Mutating a minibinder against a bacterial GIY-YIG domain protein

A tryptophan stands out from a helix of our target, a bacterial GIY-YIG domain-containing protein, with a tyrosine, histidines and glutamates nearby. Facing it is a three-helix minibinder of 63 residues.

The target: MFFAKRNAEARMPAQPPSDSFAAHRFNPLDIPTHLLERFEESPLLNFPPAAAPAETGIYGLSLRQELVYIGKAARGSNLKRRFAEHARKIGGRKNIKLSQMQCRFLVIAEEWVHYAEHHLIGHYKPEWNGSGFGSHIPGAGRPGIKGPATWDQKYPPK

The starting binder: SKAALIKAILAVMNTGDASDKQMQRLFPLIDQALAATSEETVDRVGRKVAKLRKEVEEEARRQ

Modelled complex:
């Protein structure tokens, strides 16, 4: 796709001073061709990360270095907020410790985060996606199914 | 135009009104829009987007 390649390369300005997230920035026109490569090349950080941007994007959570969840920070939220929410949820659970977890993320324009997340979930099919993790309502499973979510059964509250 | 089509699809995705099933129908339209090489294809995909947008809006009003 010549348009996406030229726009991404030709239009990147010089980095502003103190952009500590330069390695995480991603041009969403490259999703069809380079998203997986760039995601796998993004820094793998301890979870929660020491710093996260208040920007939209997509991320992965790993447990003992195995990718288990793909998520997004969409309009109305941001990566910093999403990581804090997940850290609070996981930190209150049995059978898991935050010290066992890692993360990586890409900063992506807000209008593209749903499509980017779809792309990564389709490729990796991570264990926690579809397990009830990431829901704001504990015990919420698939629509029309009653009972505790699979994730909550595996990682019950302390 | 191709750019306008992509923007329209993204706008539907970002309303928050589409169900999971409707989102699964929107994702291939982005794929098709990004791959489009003719105005005929852009117009055909555009008609599909317009129809799906109406369905999303109608379902959202019922909730």
């Amino acid at each position: 796709m010549f348009f996406a390649k030229r726009n991404a390369e030709a239009r990147m300005p010089a980095q502003p001073p103190s952009d500590s997230f330069a390695a995480h920035r991603f041009n969403p026109l490259d999703i069809p061709t380079h998203l997986l490569e760039r995601f796998e090349e993004s820094p793998l950080l301890n979870f929660p990360p020491a710093a996260a941007p208040a920007e939209t994007g997509i991320y992965g959570l790993s447990l003992r270095q195995e990718l288990v969840y793909i998520g997004k920070a969409a309009r109305g939220s941001n990566l910093k907020r999403r990581f804090a929410e997940h850290a609070r949820k996981i930190g209150g659970r049995k059978n898991i410790k935050l010290s066992q977890m890692q993360c990586r993320f890409l900063v992506i324009a807000e209008e593209w985060v749903h499509y980017a997340e779809h792309h990564l979930i389709g490729h990796y099919k991570p264990e926690w996606n579809g397990s009830g993790f990431g829901s704001h309502i504990p015990g919420a499973g698939r629509p029309g199914i009653k009972g505790p979510a699979t994730w909550d059964q595996k990682y019950p509250p302390k | 135009s191709k750019a306008a089509l992509i923007k329209a699809i993204l706008a539907v995705m970002n309303t928050g009104d589409a169900s999971d099933k409707q989102m699964q129908r929107l994702f291939p339209l982005i794929d098709q829009a990004l791959a489009a090489t003719s105005e005929e294809t852009v117009d055909r995909v555009g008609r599909k987007v317009a129809k799906l947008r109406k369905e999303v809006e109608e379902e959202a009003r019922r909730q």

However plausible they seem, all structures and binding effects here are computed rather than measured. Each step mutates the parent sequence, meaning the best binder so far, and is judged against it.

Begin with Met13→Arg + Leu34→Phe. Met13, in helix 1, grazes the target's His114, while Leu34, in helix 2, rests on its Pro32 and Tyr115. Which binds more strongly, variant or parent sequence? The parent is predicted to, by far. Phe34 adds contacts with the target's Leu29 and Trp112. Arg13 meets target Glu111 and hydrogen-bonds to His114 but nears the positive Arg75, and binder Asn14 loses its hold on Glu111. Repulsion may contribute, though neither mutation is tested alone.

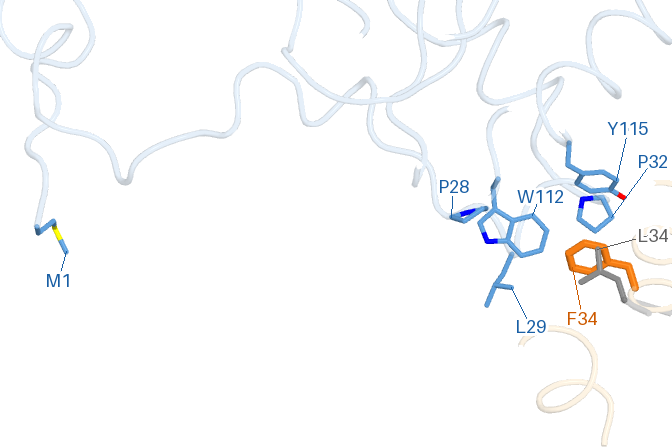
Leu34→Phe near Leu29, Pro32, Trp112 and Tyr115, with the old side chain gray, the new one orange and target residues blue. In every panel, a dashed line is a polar contact in that particular model; the description keeps to bonds found in a majority of the models.

Ala3, in helix 1, and Ala35, in a loop, make no lasting target contact. What does Ala3→Arg + Ala35→Pro do to the complex? It strengthens it in the prediction, and both mutations are carried forward. Neither new residue engages the target, so their contacts do not explain the gain.

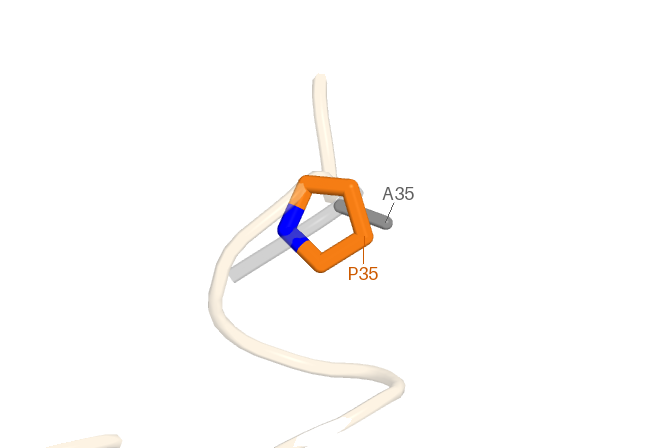
Ala35→Pro, with no target residue close enough to draw.

In helix 2, Ile30 leans on the target's Tyr115, and Leu34 now touches its Pro32, Trp112 and Tyr115. Would Ile30→Ser + Leu34→Tyr bind more weakly or more strongly? Much more weakly, we expect. No reliable binding arrangement emerges. Making both positions more polar while changing their sizes may spoil a hydrophobic patch.

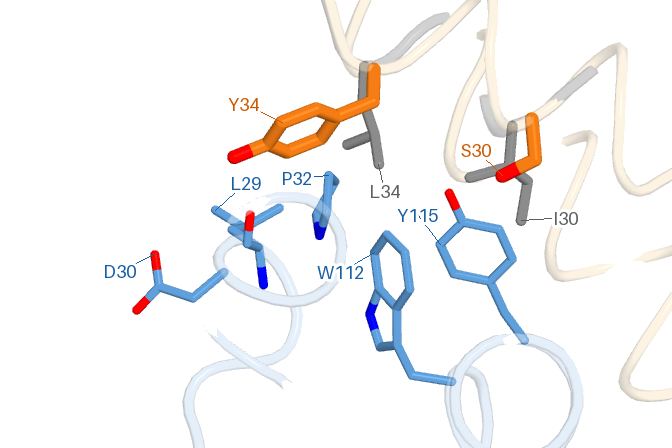
Ile30→Ser + Leu34→Tyr laid onto the parent's pose, near target Pro32, Trp112 and Tyr115.

Thr15, in helix 1, has no steady partner, while Phe27, in helix 2, lies against the target's His114, Tyr115 and His118. True or false: Thr15→Lys + Phe27→Leu boosts affinity? False; predicted affinity falls sharply. Lys15 finds no partner, Leu27 misses His114, and binder Leu34 loses Tyr115. The missing ring is a plausible cause, though the lysine may share responsibility.

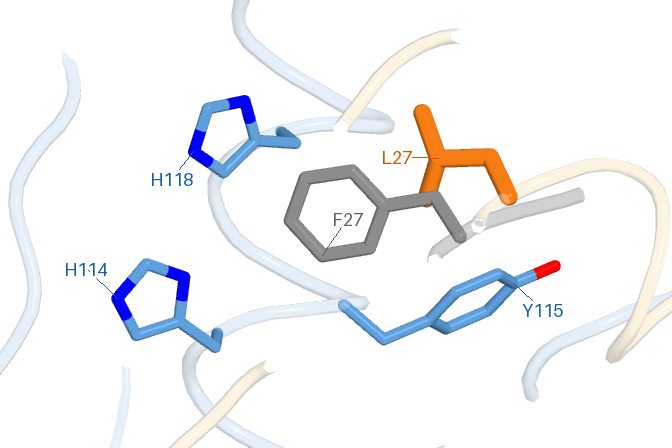
Phe27→Leu beside target His114, Tyr115 and His118.

Leu10, in helix 1, nestles against the target's Glu111 and Trp112. How does Leu10→Tyr rank against the parent sequence? Far below it in modelled binding. Tyrosine keeps both neighbors and hydrogen-bonds to Trp112, but binder Asn14 loses its hydrogen bond to the Glu111 backbone. The bulkier ring may disturb the helix's seating.

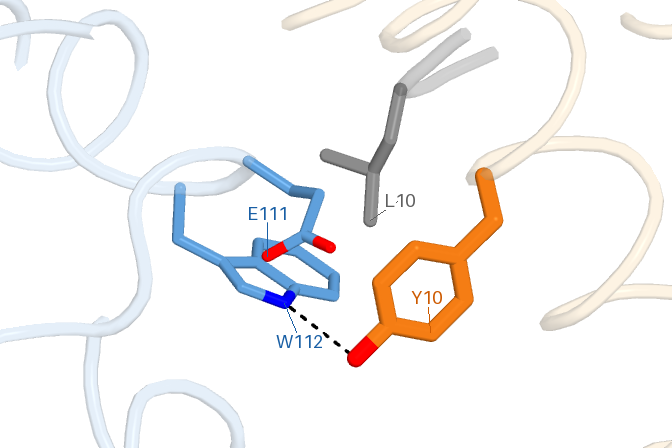
Leu10→Tyr beside target Glu111 and Trp112.

Return to Leu34, among the target's Pro32, Trp112 and Tyr115. What does Leu34→Glu do to binding strength? It is predicted to weaken it greatly. Glutamate hydrogen-bonds to target Tyr115 and His119, but the binder shifts. Despite new contacts elsewhere, its Ile6, Leu10 and Met23 leave Trp112, Glu111 and His114, respectively. A charge seems a poor substitute for nonpolar packing here.

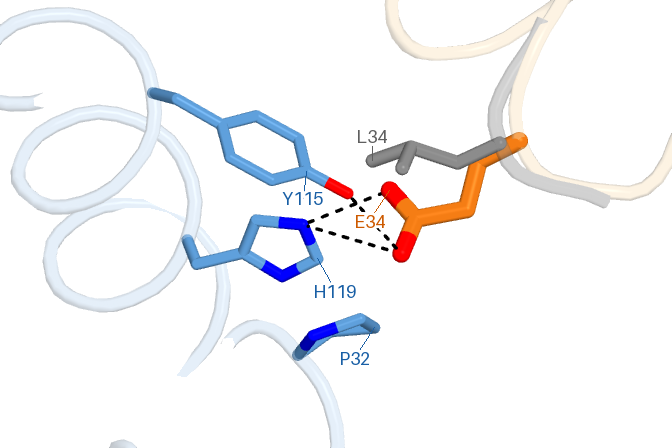
Leu34→Glu near target Pro32, Tyr115 and His119, with the old binder laid onto the new pose.

Phe27 spans the target's His114, Tyr115 and His118, and Asp31, a turn along, touches and hydrogen-bonds to Tyr115. Would Phe27→Leu + Asp31→Pro tighten binding or loosen it? Loosen it severely, by prediction, and the binder cannot be placed with confidence. Proline may distort helix 2, though the leucine could also contribute.

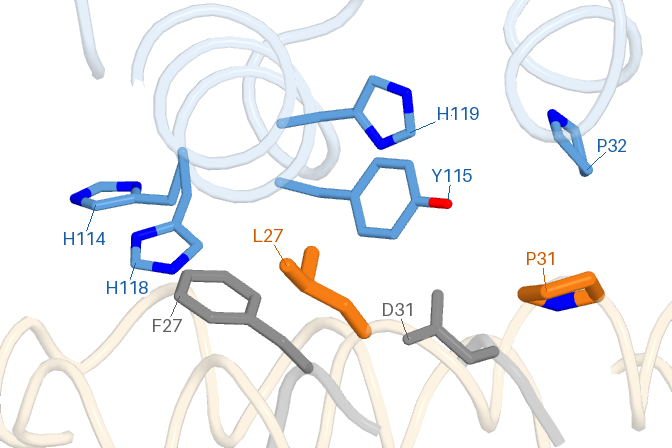
Phe27→Leu + Asp31→Pro near target His114, Tyr115, His118 and His119.

Also in helix 2, Gln24 brushes the target's His118 and Ile30 meets its Tyr115. Is it true that Gln24→Ala + Ile30→Arg raises affinity? No; computed affinity drops steeply, with no dependable pose to inspect. A long, charged side chain may fit badly in the hydrophobic patch, but its effect is not isolated.

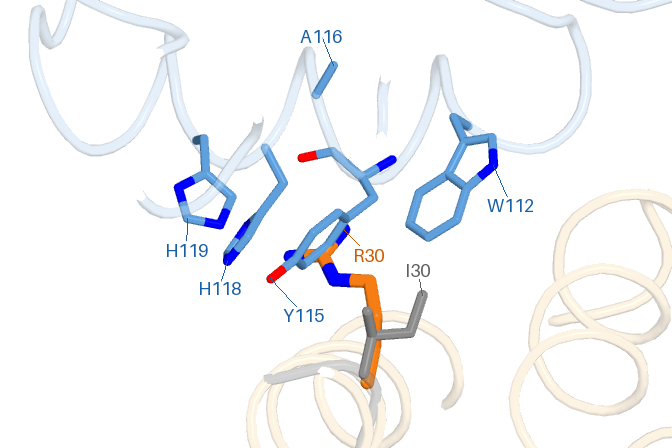
Ile30→Arg laid onto the parent's pose, near target Trp112, Tyr115 and His119.

Ile6, in helix 1, presses on the target's Trp112. Which holds the target better, Ile6→Ala or the parent sequence? The parent, by a wide predicted margin. Alanine is probably too short to cover the tryptophan, and that contact vanishes. Binder Met13 reaches Trp112 and Asp31 hydrogen-bonds to target His119, but binder Asn14 lets go of target Glu111.

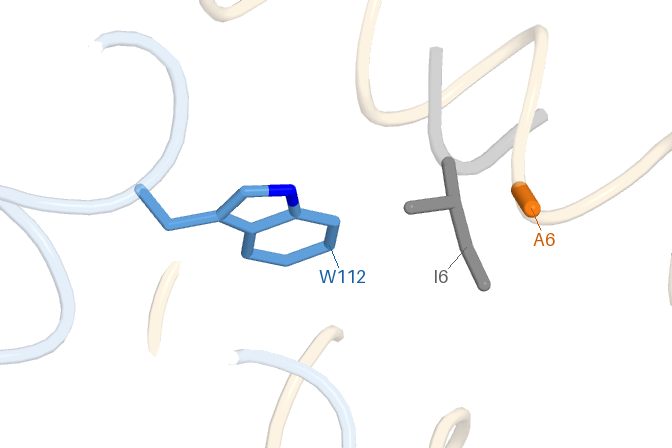
Ile6→Ala beside target Trp112.

Consider Ile30 again, against the target's Tyr115. What does Ile30→Leu do to the complex? It strengthens the modelled binding and joins the parent sequence. Leu30 keeps Tyr115 and also reaches target Trp112. Leucine has the same atoms as isoleucine but branches farther from the backbone, which probably lets it bridge the rings.

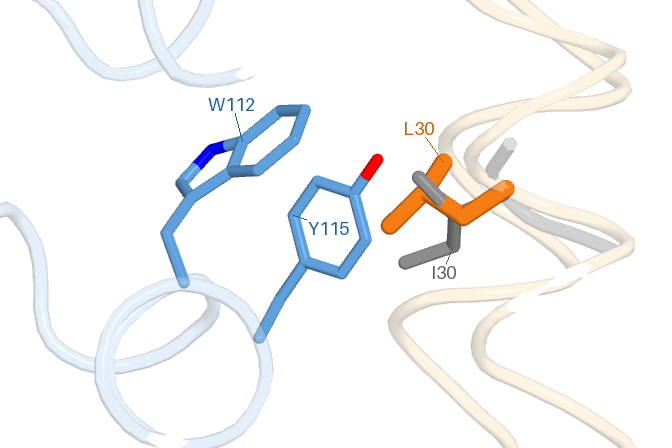
Ile30→Leu beside target Trp112 and Tyr115.

With Leu10 lying on the target's Glu111 and Trp112, would Leu10→Met bind more weakly or more strongly? More weakly, the prediction says. Methionine keeps the same partners, so contacts alone give no explanation. Its flexible chain may cost more to hold still.

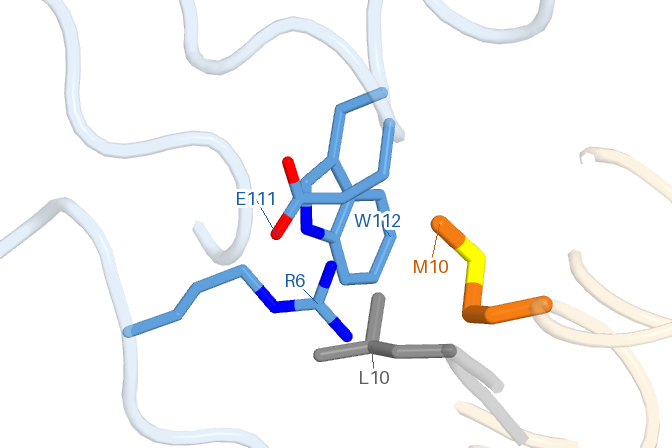
Leu10→Met near target Arg6, Glu111 and Trp112.

Leu30 bridges the target's Trp112 and Tyr115, while Val49, in helix 3, has no lasting target contact. True or false: Leu30→Val + Val49→Phe improves affinity? False; predicted affinity stays about level, and neither is kept. Val30 loses Trp112, Phe49 stays off the target, and binder Asn14 trades its hydrogen bond to target Glu111 for one to Glu110. These changes may offset one another.

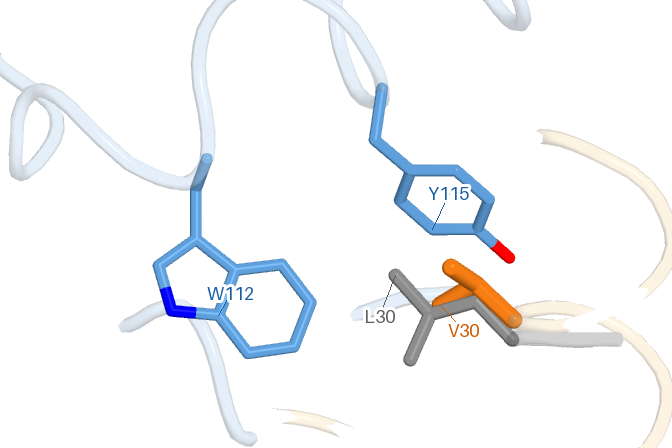
Leu30→Val beside target Trp112 and Tyr115.

Arg25 sits in helix 2 without a steady target partner. Which binds more strongly, Arg25→Glu or the parent sequence? Neither; they are predicted to be about equal, and the parent stays. Glutamate finds no partner either, which is probably why reversing the charge matters little.

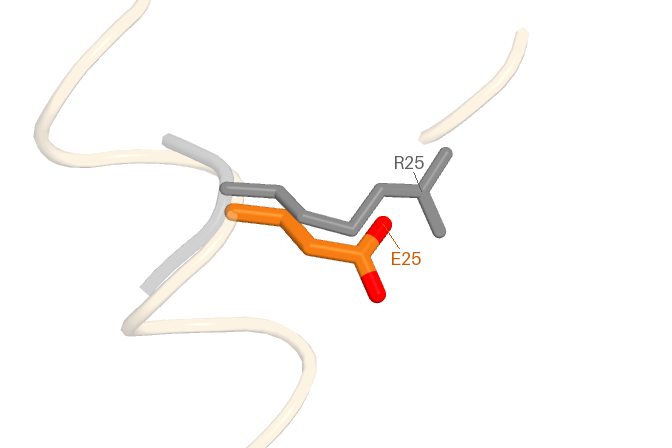
Arg25→Glu, with no target residue near enough to show.

Thr15 likewise makes no persistent target contact. What does Thr15→Ser do to binding? Nothing notable in the computed complex, so threonine remains. Binder Met13 picks up target Tyr115, but Ser15 stays uninvolved, suggesting that the lost methyl group is dispensable.

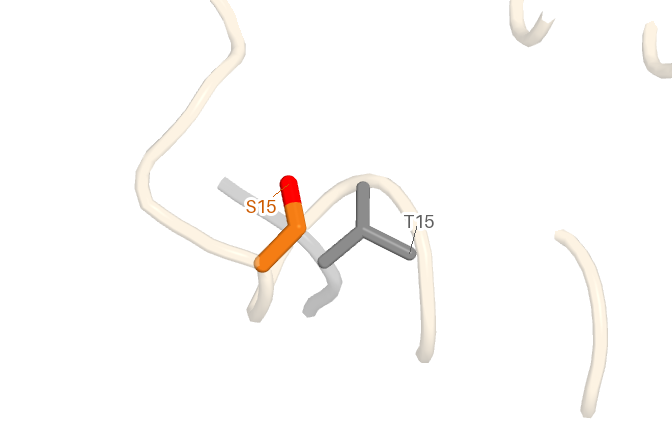
Thr15→Ser, with no target residue within drawing range.

Met13 only skims the target's His114. Would Met13→Lys make a weaker binder or a stronger one? A far weaker one is predicted. Lys13 settles against target Glu111, while binder Asn14 loses Glu111 and Met23 loses His114, despite new contacts from binder Asp31 and Leu34. As with arginine earlier, a long positive side chain may displace Asn14.

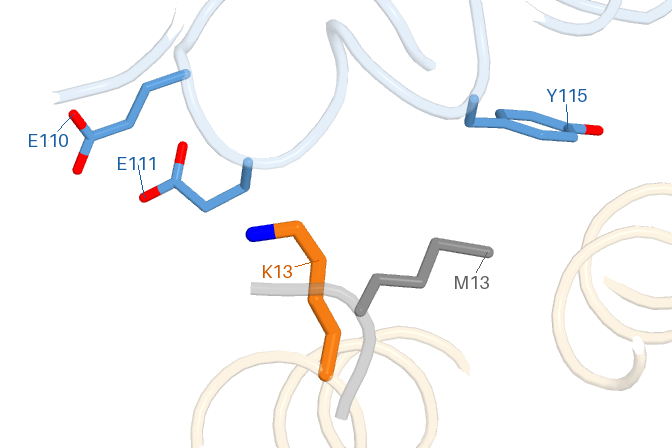
Met13→Lys near target Glu110, Glu111 and Tyr115.

Leu10 touches the target's Glu111 and Trp112, and Leu30 its Trp112 and Tyr115. True or false: Leu10→Phe + Leu30→Ile increases affinity? False; expected affinity plunges, and no trustworthy pose emerges. Restoring isoleucine presumably undoes the earlier gain, and a ring at position 10 may add crowding.

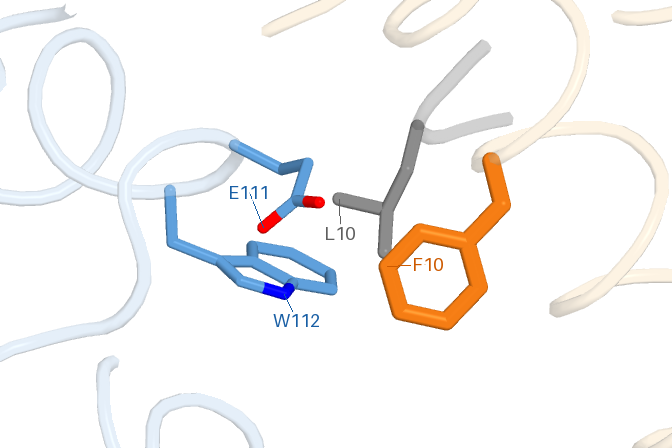
Leu10→Phe beside target Glu111 and Trp112.

Now take Leu10→Phe + Leu34→Val, replacing one leucine on the target's Glu111 and Trp112 and another on its Pro32, Trp112 and Tyr115. Does variant or parent sequence rank higher? The parent, with much stronger predicted binding. Phe10 keeps its partners and Val34 exchanges Tyr115 for target Leu29, while binder Asn14 and Met23 lose Glu111 and His114, respectively. Extra bulk at 10, shorter reach at 34, or both could be responsible.

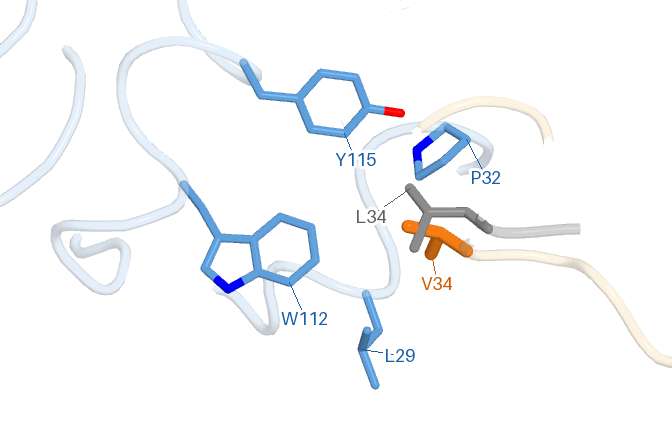
Leu34→Val near target Leu29, Pro32, Trp112 and Tyr115.

Recall Met13's faint contact with the target's His114. What does Met13→Phe do to the strength of the complex? It lowers it, as modelled. The ring does rest on His114, but binder Asn14 loses its hydrogen bond to the target's Glu111 backbone, perhaps an unfavorable trade.

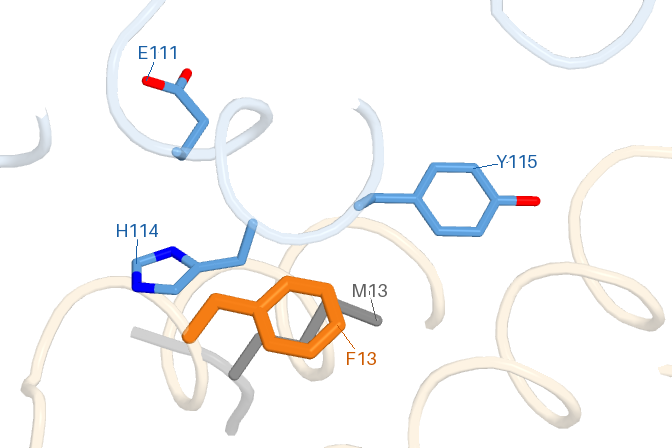
Met13→Phe near target Glu111, His114 and Tyr115.

Gln24 just reaches the target's His118. Would Gln24→Asn bind more weakly or more strongly? Probably neither; predicted binding is roughly equal, and the parent sequence stands. The shorter amide has no steady contact, suggesting that the original touch contributes little.

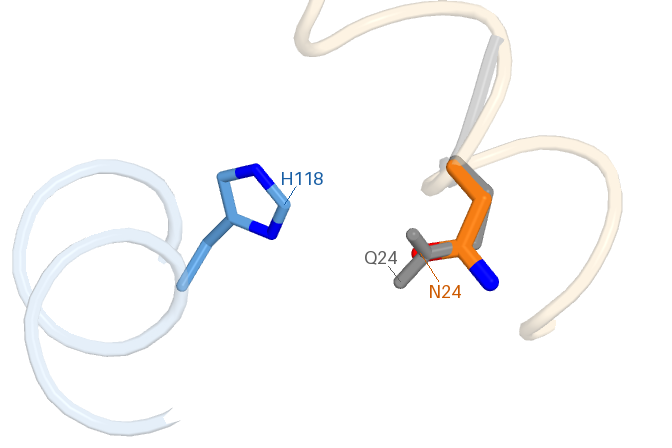
Gln24→Asn beside target His118.

The best design overall carries Ala3→Arg + Ile30→Leu + Ala35→Pro and is predicted to bind far better than the starting binder.

Its sequence: SKRALIKAILAVMNTGDASDKQMQRLFPLLDQALPATSEETVDRVGRKVAKLRKEVEEEARRQ

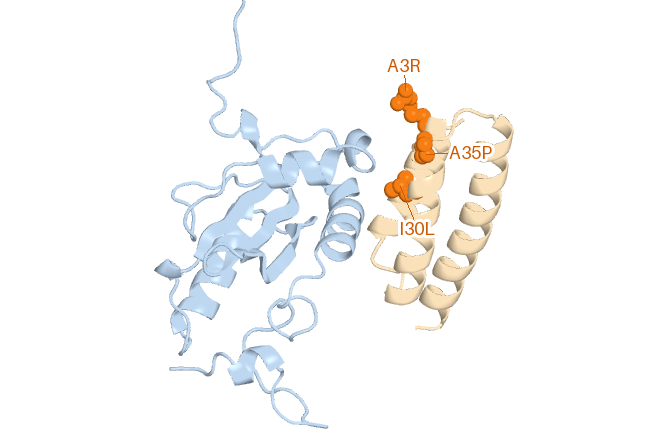
The final complex, with the target pale blue, the binder pale orange and side chains that differ from the start as orange spheres.

So what does this target want? The predictions favor closely fitted nonpolar side chains around its Trp112 and Tyr115: isoleucine at binder position 6 and leucines at 10, 30 and 34. Beside them, the binder's Phe27 spreads over target His114, Tyr115 and His118, and its Met23 meets His114. Binder Asn14 hydrogen-bonds to the target's Glu111 backbone, and binder Asp31 to its Tyr115 and His119. Positions 14 and 23 are never mutated, and 27 and 31 never alone, so their needs are less certain.

The predictions also favor Arg3 and Pro35 as a pair, and tolerate the changes tried alone at 15, 24 and 25. They argue against shrinking position 6, putting a ring or methionine at 10, placing a positive charge or a ring at 13, and charging 34. On the evidence of paired mutations only, they also discourage leucine at 27, polar residues at 30 and proline at 31.